Q: The target is a DUF934 domain-containing protein from Moraxella boevrei.

Target sequence: MPVINTEKILDISSEIIEFNQTLLLDNLTLTSDIDTNVDEVIVKANTLEFDDENLVKNLLDFLISLKNITDKKIGLQLSGEVDFAKIKPFLSQIFTNISLIVIDFAGFRDGRGYSFAKQLQHDSRFSPNLTLRATGGLIADSLPLLQRVGFSEFVVDDAVFKPHFFEHFDKIRHYYDGKSSQILPMFAHLQG

Starting minibinder: SSPERVIILPKKQAEDAKKVLEKTGIPYIEFPPTGENFYVVRFENKKIADEFSKAFEKYIKEN

Backbone model:
Amino acid sequence: MPVINTEKILDISSEIIEFNQTLLLDNLTLTSDIDTNVDEVIVKANTLEFDDENLVKNLLDFLISLKNITDKKIGLQLSGEVDFAKIKPFLSQIFTNISLIVIDFAGFRDGRGYSFAKQLQHDSRFSPNLTLRATGGLIADSLPLLQRVGFSEFVVDDAVFKPHFFEHFDKIRHYYDGKSSQILPMFAHLQG
Amino acid sequence: SSPERVIILPKKQAEDAKKVLEKTGIPYIEFPPTGENFYVVRFENKKIADEFSKAFEKYIKEN
Repeated sequence: MPVINTEKILDISSEIIEFNQTLLLDNLTLTSDIDTNVDEVIVKANTLEFDDENLVKNLLDFLISLKNITDKKIGLQLSGEVDFAKIKPFLSQIFTNISLIVIDFAGFRDGRGYSFAKQLQHDSRFSPNLTLRATGGLIADSLPLLQRVGFSEFVVDDAVFKPHFFEHFDKIRHYYDGKSSQILPMFAHLQG
Repeated sequence: SSPERVIILPKKQAEDAKKVLEKTGIPYIEFPPTGENFYVVRFENKKIADEFSKAFEKYIKEN
């Protein structure tokens, strides 16, 4: 499934590392054979409970460990159902050790993934070097909504999107006069 | 040549991994702690890392 931004298909290769609490609790080996030929390493933590301080400390320690052993771009994948209030105490350590956050959308009915991404983007610790990427069976109608909340990268299914990857994104329109600004459908609503 | 490979282990498995390395004589570059709860084992290449992984998995199943 290709990764796109608003303009092009990105030529990115990734190594996925599964991080889950069952492996840690059951004394299973957490082994990673990191391939140096990839562009990024993504730590997939979709099932992590952020109200369990020990599990979160283990994730943070793992991210630091990974940063010490590779120069590759490090991403953290989270469920869109994560409660921002629960992850907020840990954001300084998360943001300093990764450059990519992938939000996995289970469904678009409850809107929690959109709210979560907006809150991450607006946190004062969110740096310009952090990328928000959306995944989770995206549909054409979701792309302009995801763009509005701050996503710049999208994991898309060829069967759903090919050959029409880029026509779903809204373009910025300029309606400014000298007295007031008219709100464009995409960026102006997110800034207000 | 193939680049270095790393295997990241939870702290609670570090002693078993050390026993496997000592018993088998599989060469490794280093075996330090990395962070509070993880150790890394560095190997020269994928072949050697795979030999360790197979030996360690066998050891865990038998013990």

A: All structures and outcomes here are computed predictions, untested by experiment.

Q: What happens with the binder swaps P10->L/T34->A?

A: P10 lies in the first strand and T34 in a loop. Their contacts are unknown because the starting binder has no reliable placement on the target. The mutant scores below it and is also unplaced, so the start remains the parent sequence.

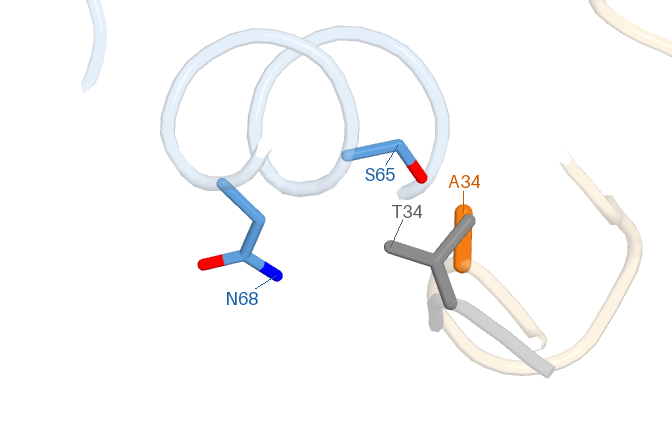
T34->A near target S65 and N68, with the old side chain gray, the new one orange and target residues blue. These views use one predicted model apiece and draw its polar contacts as dashes; the text counts only contacts that most of the models share.

Q: And F38->V/R42->M?

A: Both sit in the third strand, with no known partners. Predicted affinity decreases. An aromatic ring and a positive charge are gone, but without a trustworthy pose, contacts cannot explain the drop.

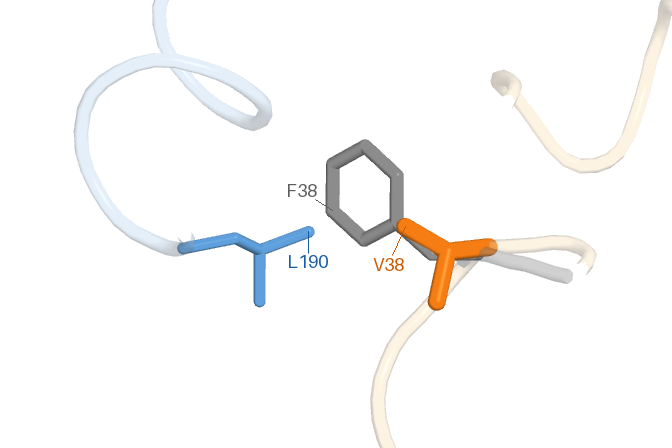
F38->V near target L190, with the old binder laid onto the new pose.

Q: What about K12->T/Q13->D in the first helix?

A: Neither original residue has an assignable contact. This mutant scores below the parent sequence. The helix becomes more negative, and the binder's placement stays uncertain.

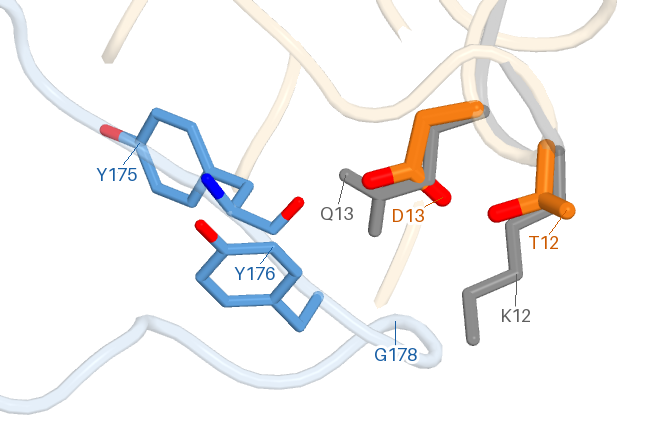
K12->T/Q13->D near target Y175, Y176 and G178, with the old binder laid onto the new pose.

Q: How does R5->F/I7->V fare?

A: These first-strand residues have no established partners either. Predicted affinity decreases with the aromatic ring and the shorter branched side chain, and no dependable pose emerges to suggest why.

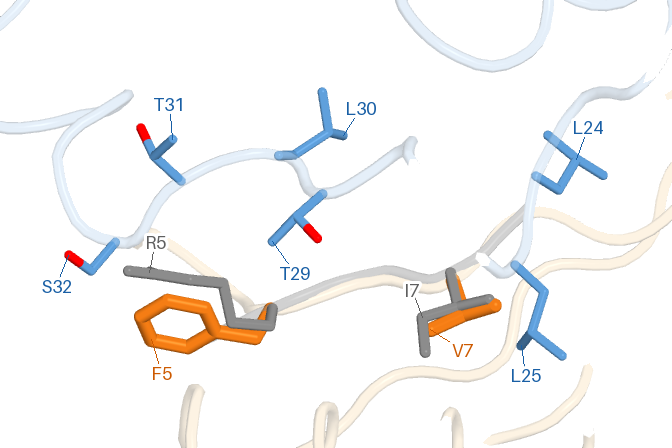
R5->F/I7->V near target L24, L25 and T29 through S32, with the old binder laid onto the new pose.

Q: And L9->M/K12->E?

A: L9 in the first strand and K12 in the first helix have unknown contacts. The mutant, with its flexible methionine and reversed charge, scores below the parent sequence. Where it sits is unresolved, and the starting sequence is retained.

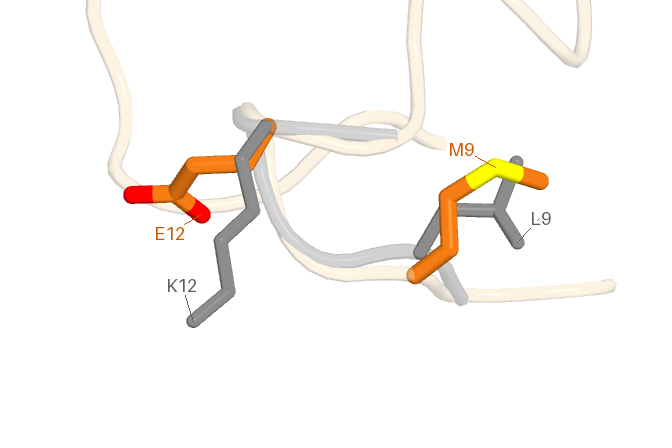
L9->M/K12->E, with the old binder laid onto the new pose and no target residue close enough to draw.

Q: What does G35->S/I60->L do?

A: G35 is in a loop and I60 in the second helix, neither with a known partner. Predicted affinity increases, and this becomes the parent sequence. The binder now has a credible pose: its S35 hydrogen-bonds to target S65 and the backbone of target D61, resting against both and against target I64. Binder L60 only grazes target T29. Serine adds a hydroxyl and restricts the loop's flexibility, making it the likelier contributor, though neither swap is tested alone.

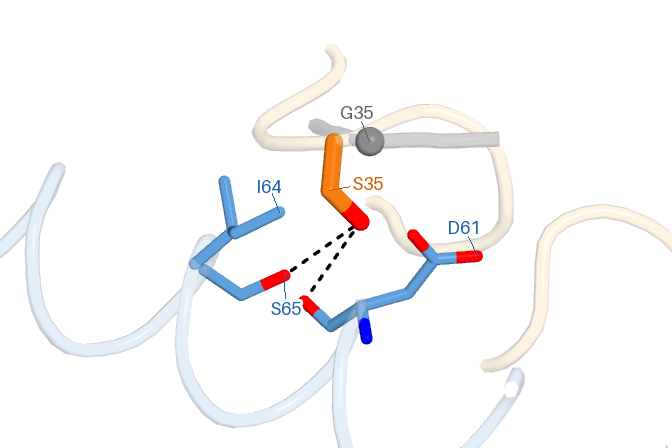
G35->S beside target D61, I64 and S65.

Q: What about P32->K/T34->A?

A: P32, in the second strand, makes no persistent contact. Binder T34 lies against target S65 and hydrogen-bonds to its backbone, while its own backbone bonds to target N68. The mutant scores above the parent sequence, and both swaps are kept.

K32 also lacks a lasting partner. A34 gives up the bond to target S65 but preserves the other contacts. Elsewhere, binder I8 meets target S65 and binder A49 meets target D33, while binder V6 loses packing against target I34. The gain may reflect this resettling. T34->A also appeared in an earlier losing pair, so its value may depend on context.

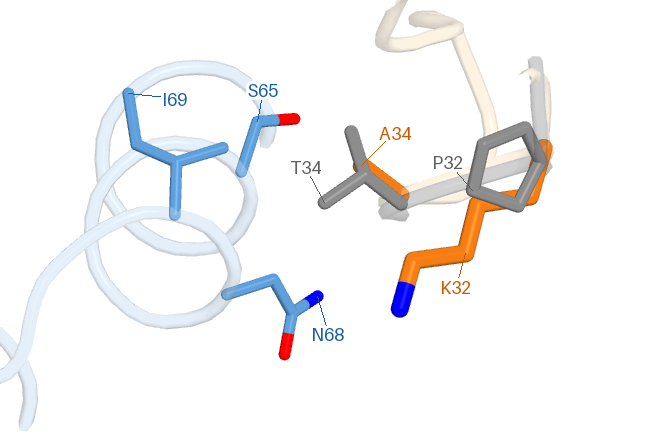
P32->K/T34->A with target S65, N68 and I69.

Q: And I7->N/S35->Q?

A: Binder I7 leans on target D33, and binder S35 hydrogen-bonds to target D61 and S65 while touching target I64. Predicted affinity decreases sharply. N7 lies against target T31 instead, and Q35 keeps serine's neighbors without its hydrogen bonds. Binder A34, N37 and R42 also lose contacts with target N68, D61 and I69, respectively. Glutamine may be too long for the loop's close fit, and asparagine generally suits strands less than isoleucine does. Either could be responsible.

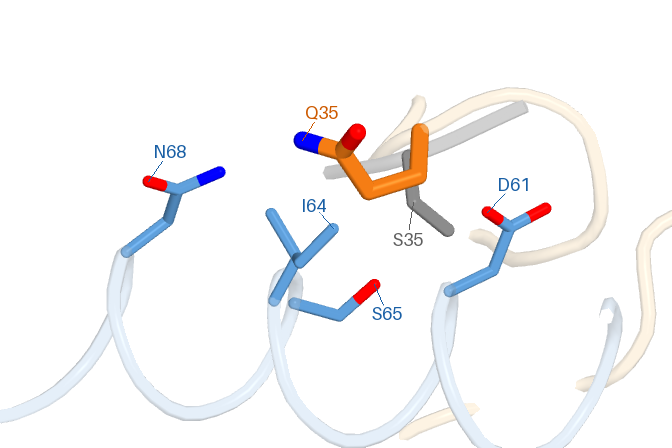
S35->Q beside target D61, I64, S65 and N68.

Q: How about V6->N/S35->R?

A: V6, in the first strand, pairs backbone to backbone with target I34 and nestles against target T36 and I69. S35 bonds to target D61 and S65 as before. The mutant scores far below the parent sequence and can no longer be placed reliably. A polar amide may suit valine's partly nonpolar surroundings poorly, and arginine may crowd the loop.

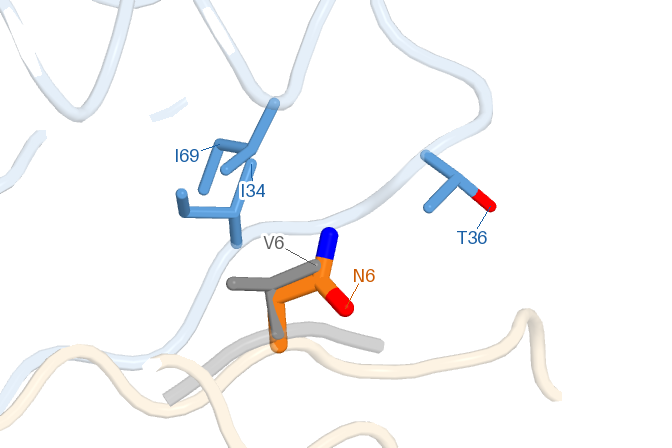
V6->N with target I34, T36 and I69.

Q: What comes of R5->Y/I7->F?

A: Binder R5 lies along target D33 and D35, forming salt bridges, and binder I7 touches target D33. There is a large decrease in predicted affinity. The pose shifts: Y5 has no stable partner, F7 meets target L30, and binder P10 and F38 reach target L24. Binder V6 loses its backbone bond to target I34 and its contact with target T36, and binder I8 comes away from target I34. Lost charge pairing, added bulk or both probably dislodge the strand.

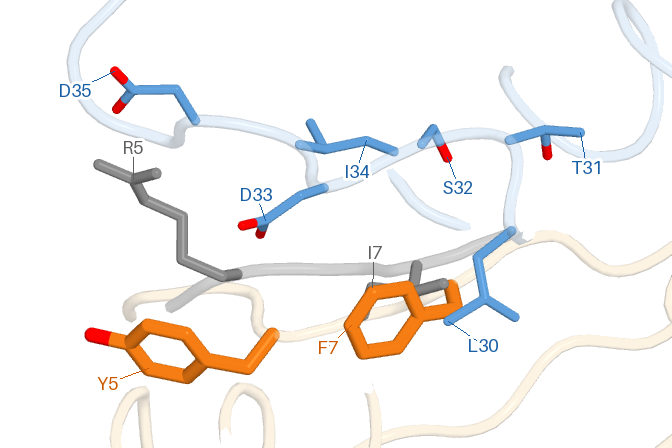
R5->Y/I7->F along target L30 through D35.

Q: And R5->L/L9->A?

A: R5 pairs with those same target aspartates, while L9 only brushes target L30. This mutant scores far below the parent sequence, with no dependable pose. Leucine cannot form arginine's salt bridges, a plausible cause, although shortening L9 could also weaken the binder's fold.

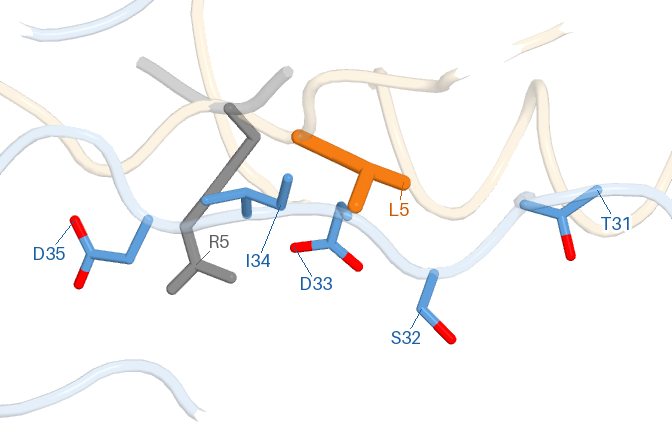
R5->L near target T31 through D35, with the mutant laid onto the earlier design's pose.

Q: What happens with P10->L/V40->S?

A: P10 skims target T29 and L30, and V40, in the third strand, rests against target I69. Predicted affinity increases, making this the parent sequence. L10 makes only glancing contact with target L24, as does S40 with target I69. Binder R5, I8 and S35 lose packing against target D33, S65 and I64, respectively, so contacts do not explain the gain. Removing proline might ease the strand, but P10->L was also part of a losing pair before the binder had a defined pose.

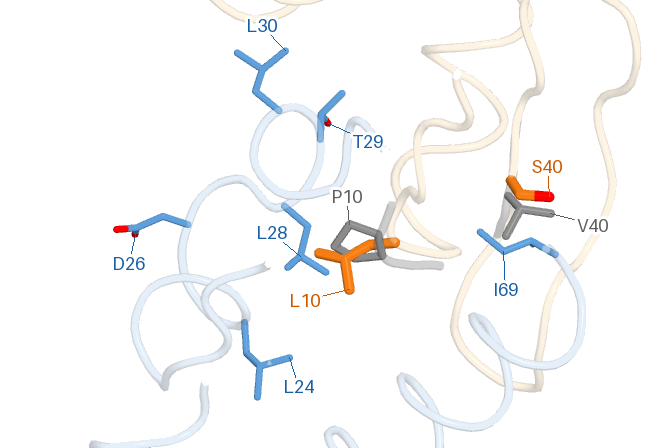
P10->L/V40->S with target L24, D26, L28, T29, L30 and I69.

Q: What about I7->S/Q13->N?

A: I7 still leans on target D33, and Q13 lightly touches target N27 and T29. Predicted affinity decreases steeply, and the placement becomes uncertain. As with asparagine earlier, a polar residue at binder position 7 may support the strand poorly, though the helix swap could contribute.

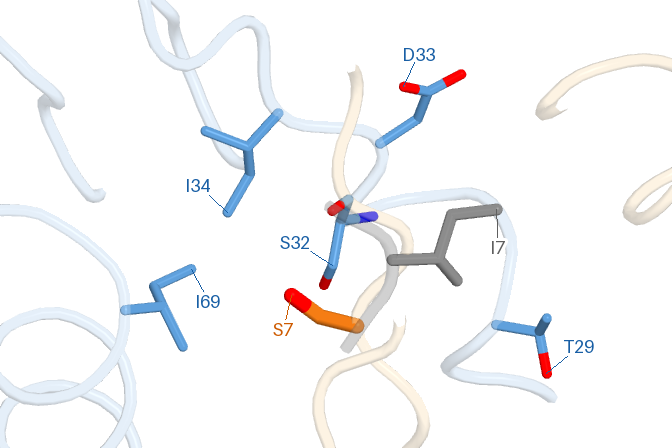
I7->S near target T29, S32, D33, I34 and I69, with the mutant laid onto the earlier design's pose.

Q: And P3->N/I7->V?

A: P3, in the opening loop, sits against target D35 and N37, and I7 against target D33. The mutant scores above the parent sequence and replaces it. N3 has no lasting contact, while V7 touches target L30 and D33. Binder R5 and A49 regain packing against target D33, and binder K46 forms a salt bridge with it. Valine keeps isoleucine's strand-favoring branching, and its smaller size may let these neighbors approach. The swaps are not separated, however, and I7->V lost when paired with R5->F in the starting sequence.

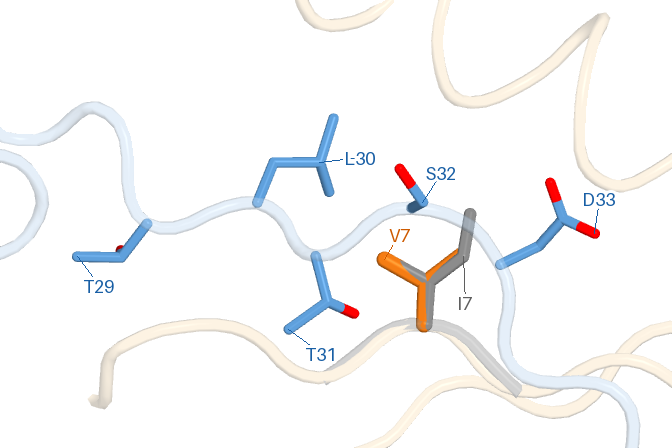
I7->V along target T29 through D33.

Q: How does S2->T/F38->K fare?

A: S2, in the opening loop, just reaches target D35 and N37. The F38 ring lies against target D61, F62 and S65. Predicted affinity decreases, so the parent sequence stays. T2 grazes target N37. K38 forms a salt bridge with target D61 and still touches target S65, but leaves target F62, and binder S35 loses its bond to the backbone of target D61. The new charge pair apparently cannot replace the ring's packing. The earlier loss with F38->V fits that reading, though both mutants carry another swap.

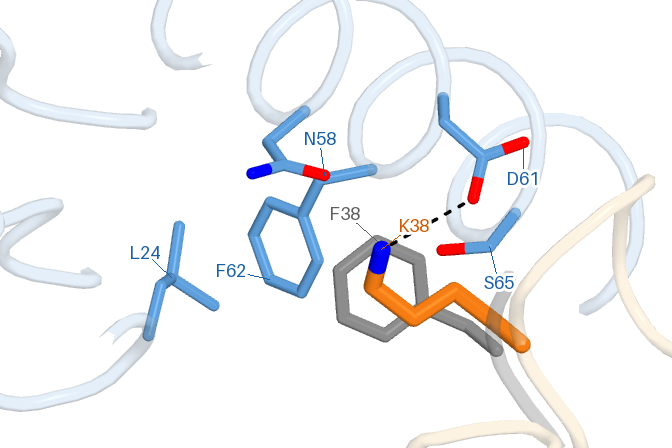
F38->K with target L24, N58, D61, F62 and S65.

Q: Which design is best overall?

A: The one carrying P3->N/I7->V/P10->L/P32->K/T34->A/G35->S/V40->S/I60->L, which scores far above the start and has a confidently predicted interface.

Its sequence: SSNERVVILLKKQAEDAKKVLEKTGIPYIEFKPASENFYSVRFENKKIADEFSKAFEKYLKEN

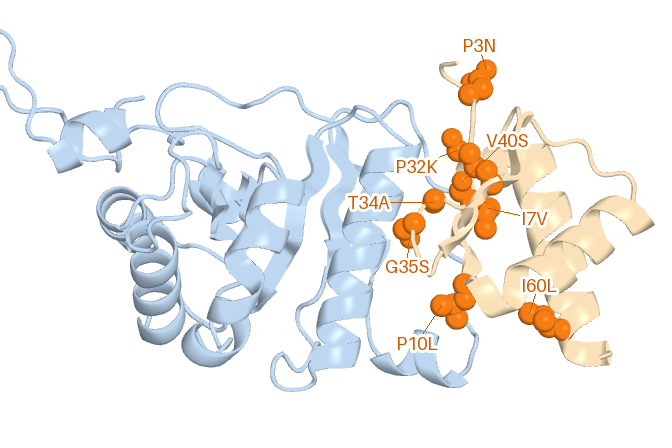
The final complex, with the target pale blue, the binder pale orange and side chains that differ from the start as orange spheres.

Q: What does this target want from a binder?

A: The predictions favor a strand running along the target loop from T29 to N37, with backbone bonds from binder E4, V6 and I8 to target T36, I34 and T31, respectively. Branched nonpolar side chains suit binder positions 6 through 8, with I8 reaching target I34, F62, L66 and I69. Positive residues complement the loop's acids: binder R5 pairs with target D33 and D35, and binder K46 with target D33.

Against the neighboring target helix, they favor a small hydrogen-bonding serine at binder position 35, facing target D61 and S65, and an aromatic ring at binder position 38, against target F62.

Because every swap comes paired, individual preferences remain inferences. Still, the predictions argue against removing the binder's charge at position 5, putting polar residues at 6 or 7, adding a bulky ring at 7, lengthening the side chain at 35, or giving up the ring at 38.